The target is a DUF3343 domain-containing protein from Megasphaera.

Target sequence: MTERYGLILFPETREAMTAEKEGRAHGLSVRIVPTPGKLVASCGFSLRYDLTGEDELYQFLQHLSVRTDGWYHASRQGLRTDYERWK

Starting nanobody, numbered sequentially: QVQLQESGGGLVQAGGSLRLSCAASGQGFRVVDVGWFRQAPGKEREFVALIDLKQGSPYYADSVQGRFTISRDNAETTVYLQMNSLKPEDTAVYYCAAYFVDKKNGGDHYTYWGQGTQVTVSS

Folding the sequences together gives this model.
């Protein structure tokens, strides 16, 4: 079974927390997760999101001027997760 | 090299309190962020609280704001979650996750999960 989802890395923890709170307040499907060790990152917490709402979430965070440090598409097959940078 | 140990879970009556501990250590590593997550039966693991150890800034999920307090000891090796005014809906396995940075050569980074500690709040 392959599970697909989006992941946003942030330069600072406060950015991740702002994105999560504001996204949830606007009904977007997002949640805080620990940053995967495979990715080069500036902080230990990232935002997981459903790919079906990706464009809306992207525009929303741009509107809020939330700083991000990479948007990734994750593909999970059993014990392995692969990441491909989208933006 | 890296160790992450939760403790403090248990059974408590609604309205009661518990204090969870997360001891995070590793020679040659610096702990940067520590967070608590929880998972109730049949539900996805959800964020509860985190502390940015560099700035000391705490952050909380809306569902626990005002009831839970995250803090650290002076040595920054143990992070606590003080849980007050507990409700049956707080029943879950609580997991600590910690973000480590290798002090050597530009700082590789790692995130580790603990094994979890059960919190059960009876009505």
């Amino acid at each position: 079974m392959t599970e697909r989802y989006g992941l946003i890395l942030f330069p600072e923890t406060r950015e991740a927390m702002t994105a999560e709170k504001e996204g949830r307040a606007h009904g977007l499907s997002v949640r805080i997760v620990p940053t995967p060790g495979k990715l080069v990152a500036s902080c230990g917490f990232s935002l997981r999101y459903d790919l079906t709402g990706e464009d809306e979430l992207y525009q929303f965070l741009q509107h809020l001027s939330v700083r991000t440090d990479g948007w990734y598409h994750a593909s999970r097959q059993g014990l392995r997760t692969d990441y491909e940078r989208w933006k | 090299q890296v160790q992450l140990q939760e403790s403090g879970g248990g059974l408590v009556q609604a309205g009661g309190s518990l204090r969870l501990s997360c001891a995070a250590s590793g020679q040659g590593f610096r702990v940067v962020d520590v967070g608590w997550f929880r998972q109730a039966p049949g539900k996805e693991r959800e964020f509860v609280a985190l502390i940015d150890l560099k700035q000391g800034s705490p952050y909380y999920a809306d569902s626990v704001q005002g009831r839970f307090t995250i803090s650290r000891d002076n040595a920054e090796t143990t992070v606590y979650l003080q849980m007050n005014s507990l409700k049956p809906e707080d029943t879950a396995v609580y997991y600590c996750a910690a973000y480590f940075v290798d002090k050597k050569n530009g700082g590789d980074h790692y995130t580790y999960w603990g094994q979890g500690t059960q919190v059960t709040v009876s009505s």

All structures and binding effects here are computed predictions, not experimental measurements.

## Candidate 1

The binder's CDR3 glycines G106 and G107 have no lasting target contact. Are G106->P and G107->S likely to hurt the interaction?

No, they are predicted to help, and this candidate becomes the reference, the best design so far and the basis for further mutations. Neither new residue holds onto the target, so contacts don't explain the gain. Replacing flexible glycines may steady the loop.

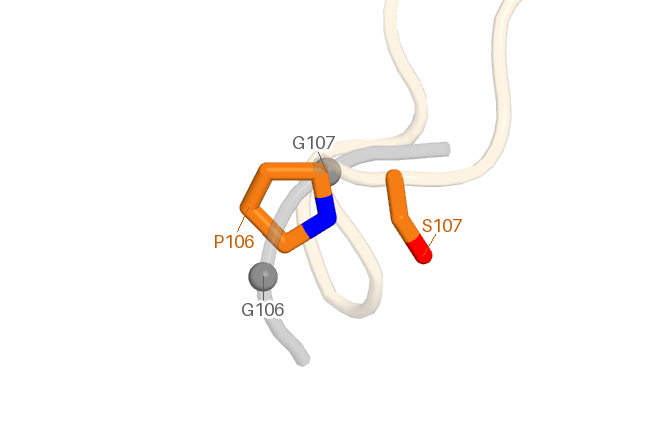
G106->P and G107->S, with old side chains gray and new ones orange; target residues, blue in close-ups, are too distant to appear. Dashes in these pictures mark polar contacts in a single prediction; the description keeps to bonds found in a majority of the models.

## Candidate 2

A97 in CDR3 grazes target F45. Does the A97->L variant lose affinity?

No, it gains predicted affinity and becomes the reference. Leucine rests against target P34 and F45, probably filling hydrophobic space that alanine leaves open. The gain comes although binder D62 loses its salt bridge with target K21.

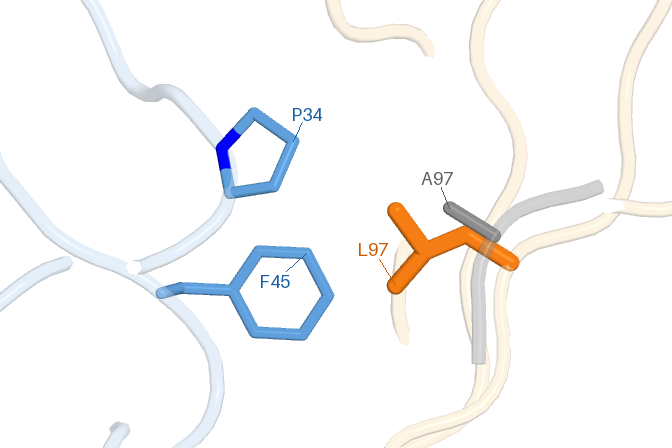
A97->L beside target P34 and F45.

## Candidate 3

In CDR2, L50 lies against target T13, M17 and F45, and Y59 against target T13, R14 and M17. How is binding affected by L50->F with Y59->F?

Very negatively, in the prediction. F50 keeps leucine's partners, while F59 retains only M17. Crowding at 50 or the missing hydroxyl at 59 could be responsible.

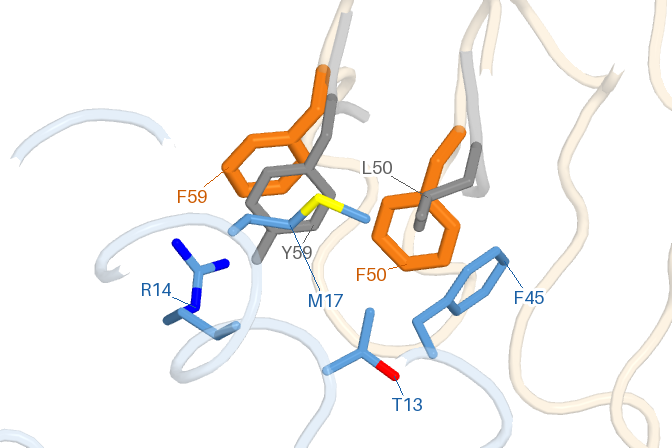
L50->F and Y59->F with target T13, R14, M17 and F45.

## Candidate 4

CDR1's D33 hydrogen-bonds to target T13 and the G44 backbone and touches F45. Binder G35 and D52 brush target F45 and T13 respectively, while binder Y59 meets target T13, R14 and M17. If we make D33->F, G35->M, D52->Y and Y59->W, do we lose affinity?

Yes, predicted affinity falls sharply. No reliable bound arrangement emerges. The larger side chains may overfill the interface, but none can be singled out.

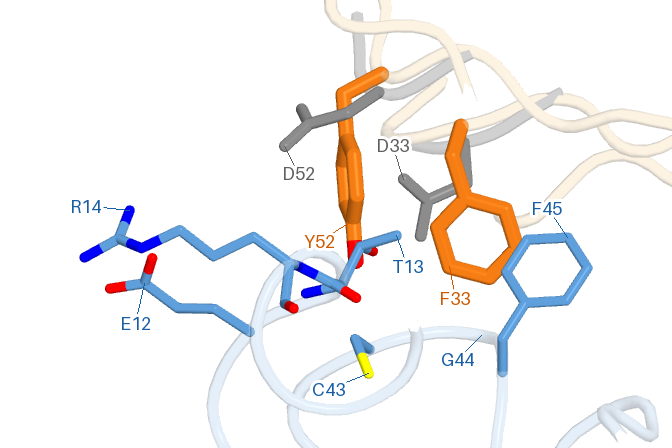
D33->F and D52->Y overlaid on the reference pose, near target T13, R14, G44 and F45.

## Candidate 5

CDR2's Q55 grazes target R14. In CDR3, Y99 lies against target C43 and G44, V101 has no stable partner, and H109 touches target G37 and hydrogen-bonds to the L39 backbone. Would Q55->E, Y99->S, V101->K and H109->M hurt the interaction?

No, they are expected to help, and all four enter the reference. The binder shifts: E55 forms a salt bridge with target R14, M109 lies along target A41 through G44, and S99 and K101 skim target G44 and S42 respectively. Binder Y59 also gains a hydrogen bond to target E20. Charge pairing and methionine's flexible fit may both contribute.

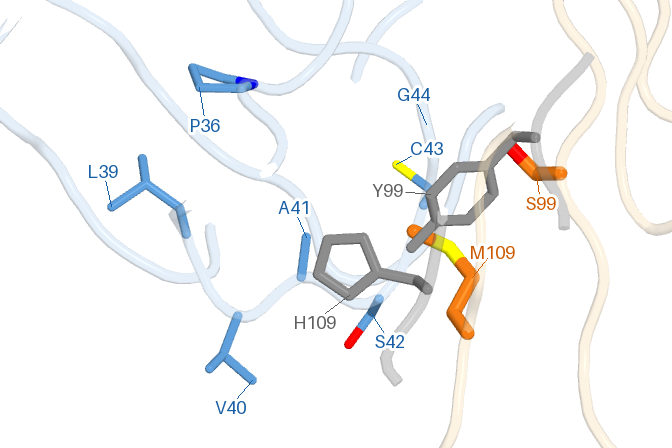
H109->M and Y99->S beside target L39 through G44.

## Candidate 6

Binder M109 covers target A41 through G44. Does the M109->G variant lose affinity?

Yes, modelled affinity is lost. Glycine only brushes A41, suggesting that methionine's side chain supplies useful packing along this loop.

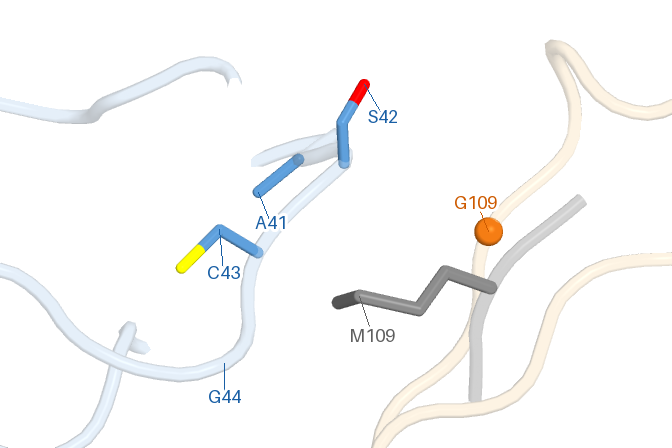
M109->G with target A41 through G44.

## Candidate 7

Binder L50 touches target T13, M17 and F45, E55 pairs with target R14, and K101 skims target S42. Binder Y59 meets target M17, E20, K21 and I32. How is binding affected by L50->Y, E55->F, Y59->H and K101->S?

It is predicted to suffer greatly. Y50 loses F45, F55 touches R14 without a salt bridge, H59 keeps only M17, and S101 has no regular partner. Lost charge pairing and a poorly fitting ring at 50 are plausible causes.

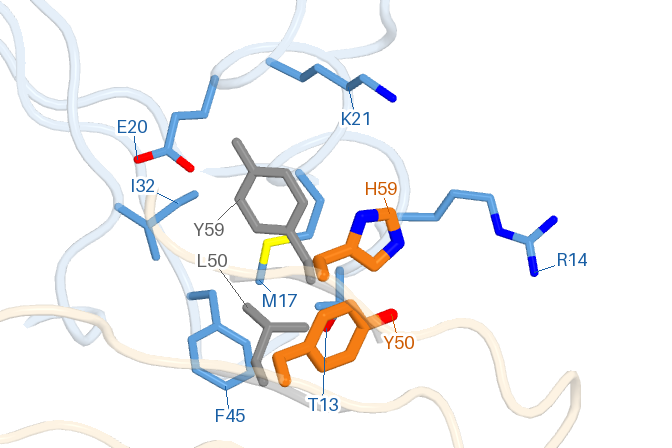
Y59->H and L50->Y with target T13, M17, E20, K21 and F45.

## Candidate 8

G35 in CDR1 sits just within reach of target F45. If we make G35->Y, do we lose affinity?

Yes, computed affinity drops steeply. The binder cannot be placed with confidence, perhaps because a ring has no room here.

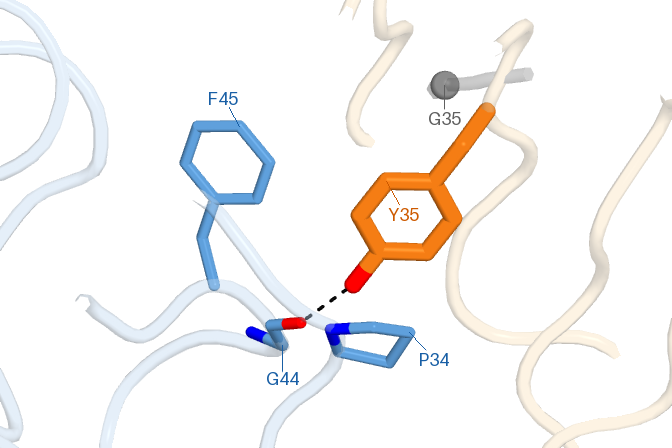
G35->Y near target P34, G44 and F45.

## Candidate 9

CDR3's K101 only skims target S42. Is K101->D likely to hurt the interaction?

Yes, it is predicted to hurt. D101 makes no lasting contact, binder Y59 loses target I32, and binder M109 loses target A41. The charge reversal may unsettle the loop, though direct contacts explain little.

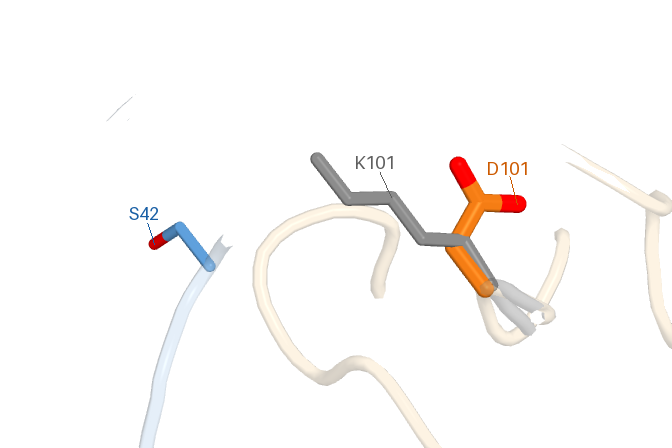
K101->D near target S42.

## Candidate 10

CDR1's V34 grazes target F45. In CDR2, L50 meets target T13, M17 and F45, E55 pairs with target R14, and S57 brushes target R14 and M17. Does a variant with V34->A, L50->Y, E55->D and S57->H lose affinity?

Yes, much predicted affinity is lost. A34 and D55 have no steady partners, Y50 keeps leucine's, and H57 grazes R14. Aspartate may be too short for the salt bridge, and tyrosine too bulky at 50.

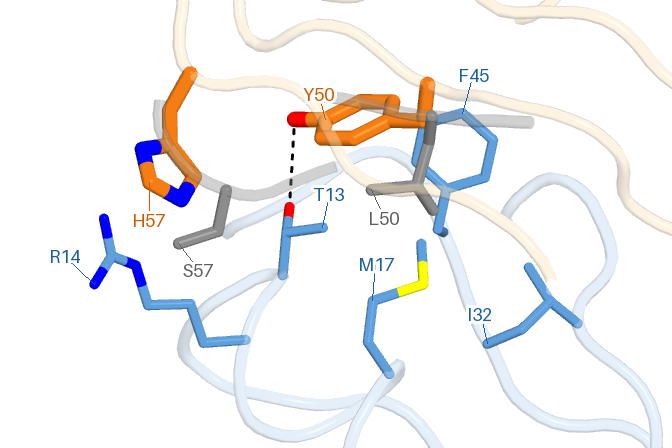
L50->Y and S57->H with target T13, R14, M17 and F45.

## Candidate 11

Binder E55 pairs with target R14, L97 rests on target P34 and F45, M109 covers target A41 through G44, and Y110 has no stable contact. How is binding affected by E55->V, L97->A, M109->G and Y110->Q?

Very negatively, according to the model. The binder shifts, A97 merely brushes F45, and the other new residues make no lasting contact. Losing both a salt bridge and hydrophobic packing probably outweighs the polar contacts gained elsewhere.

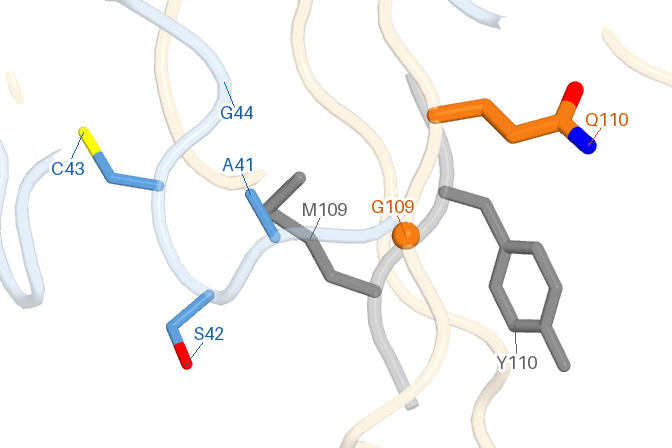
M109->G and Y110->Q with target A41 through G44.

## Candidate 12

Binder L50 nestles among target T13, M17 and F45. If we make L50->F alone, do we lose affinity?

Yes, predicted affinity falls sharply. The ring touches the same residues, while binder Y59 loses its hydrogen bonds to target E20 and the K21 backbone. Every candidate with a ring at 50 fares badly, suggesting that this site needs leucine's shape as well as its hydrophobicity.

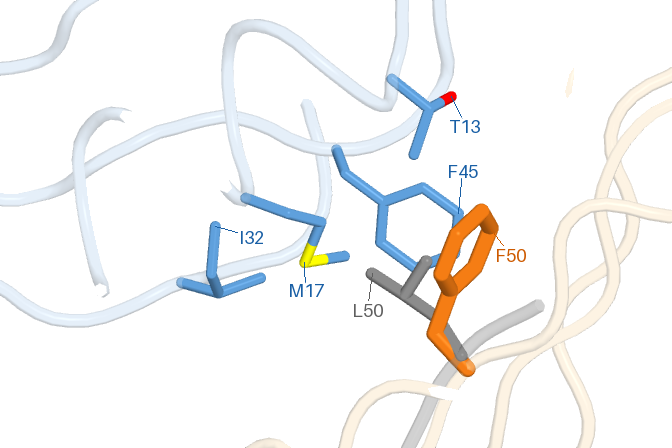
L50->F among target T13, M17, I32 and F45.

## Candidate 13

Binder G35 lightly contacts target F45. Would G35->H hurt the interaction?

Yes, it is expected to hurt badly. As with tyrosine, no dependable pose results, which again suggests too little space.

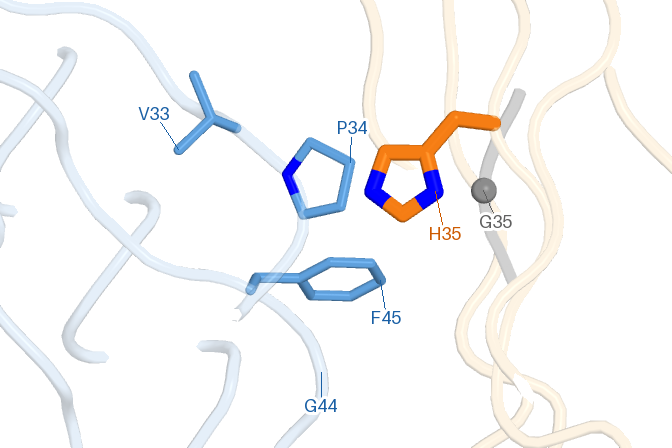
G35->H near target V33, P34, G44 and F45.

## Candidate 14

CDR2's D52 grazes target R14 and M17. Does the D52->E variant lose affinity?

No, predicted affinity is roughly preserved, and the reference stays. E52 keeps the charge and just reaches target T13. Binder Y59 again loses its hydrogen bonds, so their loss alone is unlikely to explain other candidates' declines.

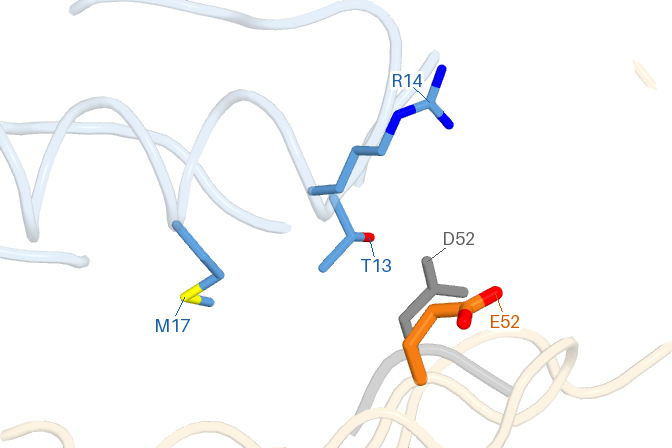
D52->E near target T13, R14 and M17.

## Candidate 15

Binder Y59 lies against target M17, E20, K21 and I32, hydrogen-bonding to E20 and the K21 backbone. How is binding affected by Y59->H?

Hardly at all, in the prediction, and the reference keeps tyrosine. Histidine still meets M17, E20 and K21 and bonds to E20, so a smaller polar ring apparently suffices.

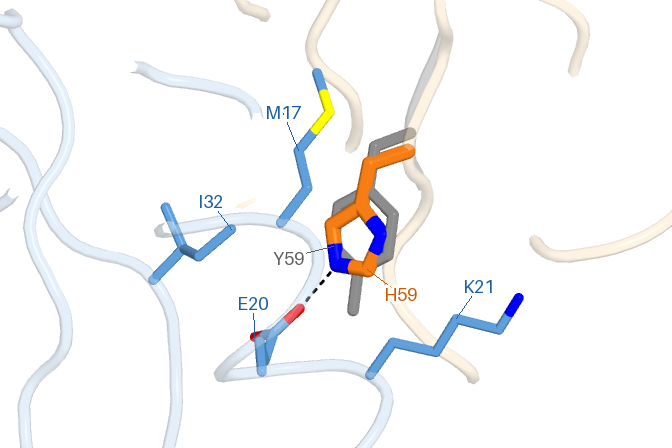
Y59->H with target M17, E20, K21 and I32.

## Candidate 16

Binder D33 hydrogen-bonds to target T13 and touches target F45, which binder G35 grazes. Binder Y59 meets target M17, E20, K21 and I32, and L97 meets target P34 and F45. If we make D33->N, G35->N, Y59->I and L97->P, do we lose affinity?

Yes, modelled affinity plunges. No trustworthy pose is found. Crowding at 35 or backbone distortion by proline could contribute, but the effects cannot be separated.

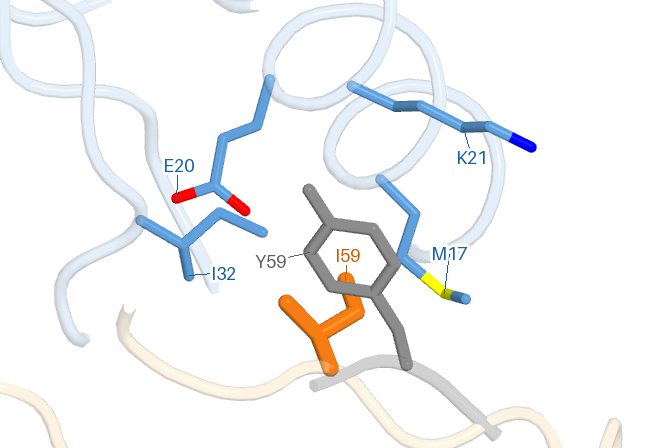
Y59->I with target M17, E20, K21 and I32.

## Candidate 17

CDR3's S99 only brushes target G44. Is S99->D likely to hurt the interaction?

No, it is predicted to help, and it joins the reference. Aspartate rests against target C43 and hydrogen-bonds to the G44 backbone. This probably anchors CDR3 to the target loop, even though binder M109 loses target A41.

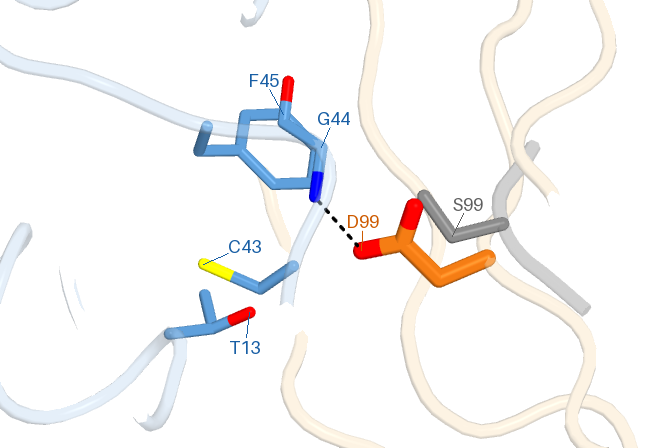
S99->D with target T13, C43, G44 and F45.

## What the target favors

Candidate 17 is the best overall and is predicted to bind far better than the starting nanobody. It carries Q55->E, A97->L, Y99->D, V101->K, G106->P, G107->S and H109->M.

Final sequence: QVQLQESGGGLVQAGGSLRLSCAASGQGFRVVDVGWFRQAPGKEREFVALIDLKEGSPYYADSVQGRFTISRDNAETTVYLQMNSLKPEDTAVYYCLADFKDKKNPSDMYTYWGQGTQVTVSS

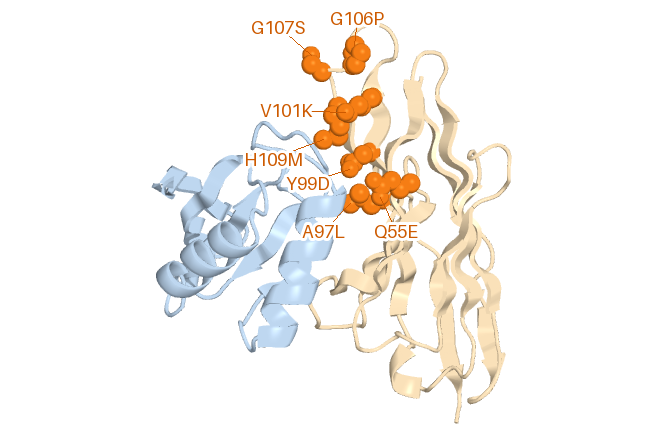
The final complex, with the target pale blue, the binder pale orange and side chains that differ from the start as orange spheres.

The predictions favor a closely fitted hydrophobic center, with binder leucines at 50 and 97 against target F45. Around it, they favor methionine at 109 and aspartate at 99 along the target's S42 to G44 loop, a polar ring at 59 against target M17 and E20, and the P106 and S107 pair within CDR3. Glutamate at 55 appears to suit target R14, though it is never tested alone.

Binder D33 bonds to target T13. The unmutated framework adds aromatic packing from F37, F47 and W113 on target I32 through P34, plus salt bridges from E44 to target R31 and R76 and from D62 to target R24.

The predictions disfavor rings at binder position 50, bulky replacements for G35, aspartate at 101 and removal of the side chain at 109.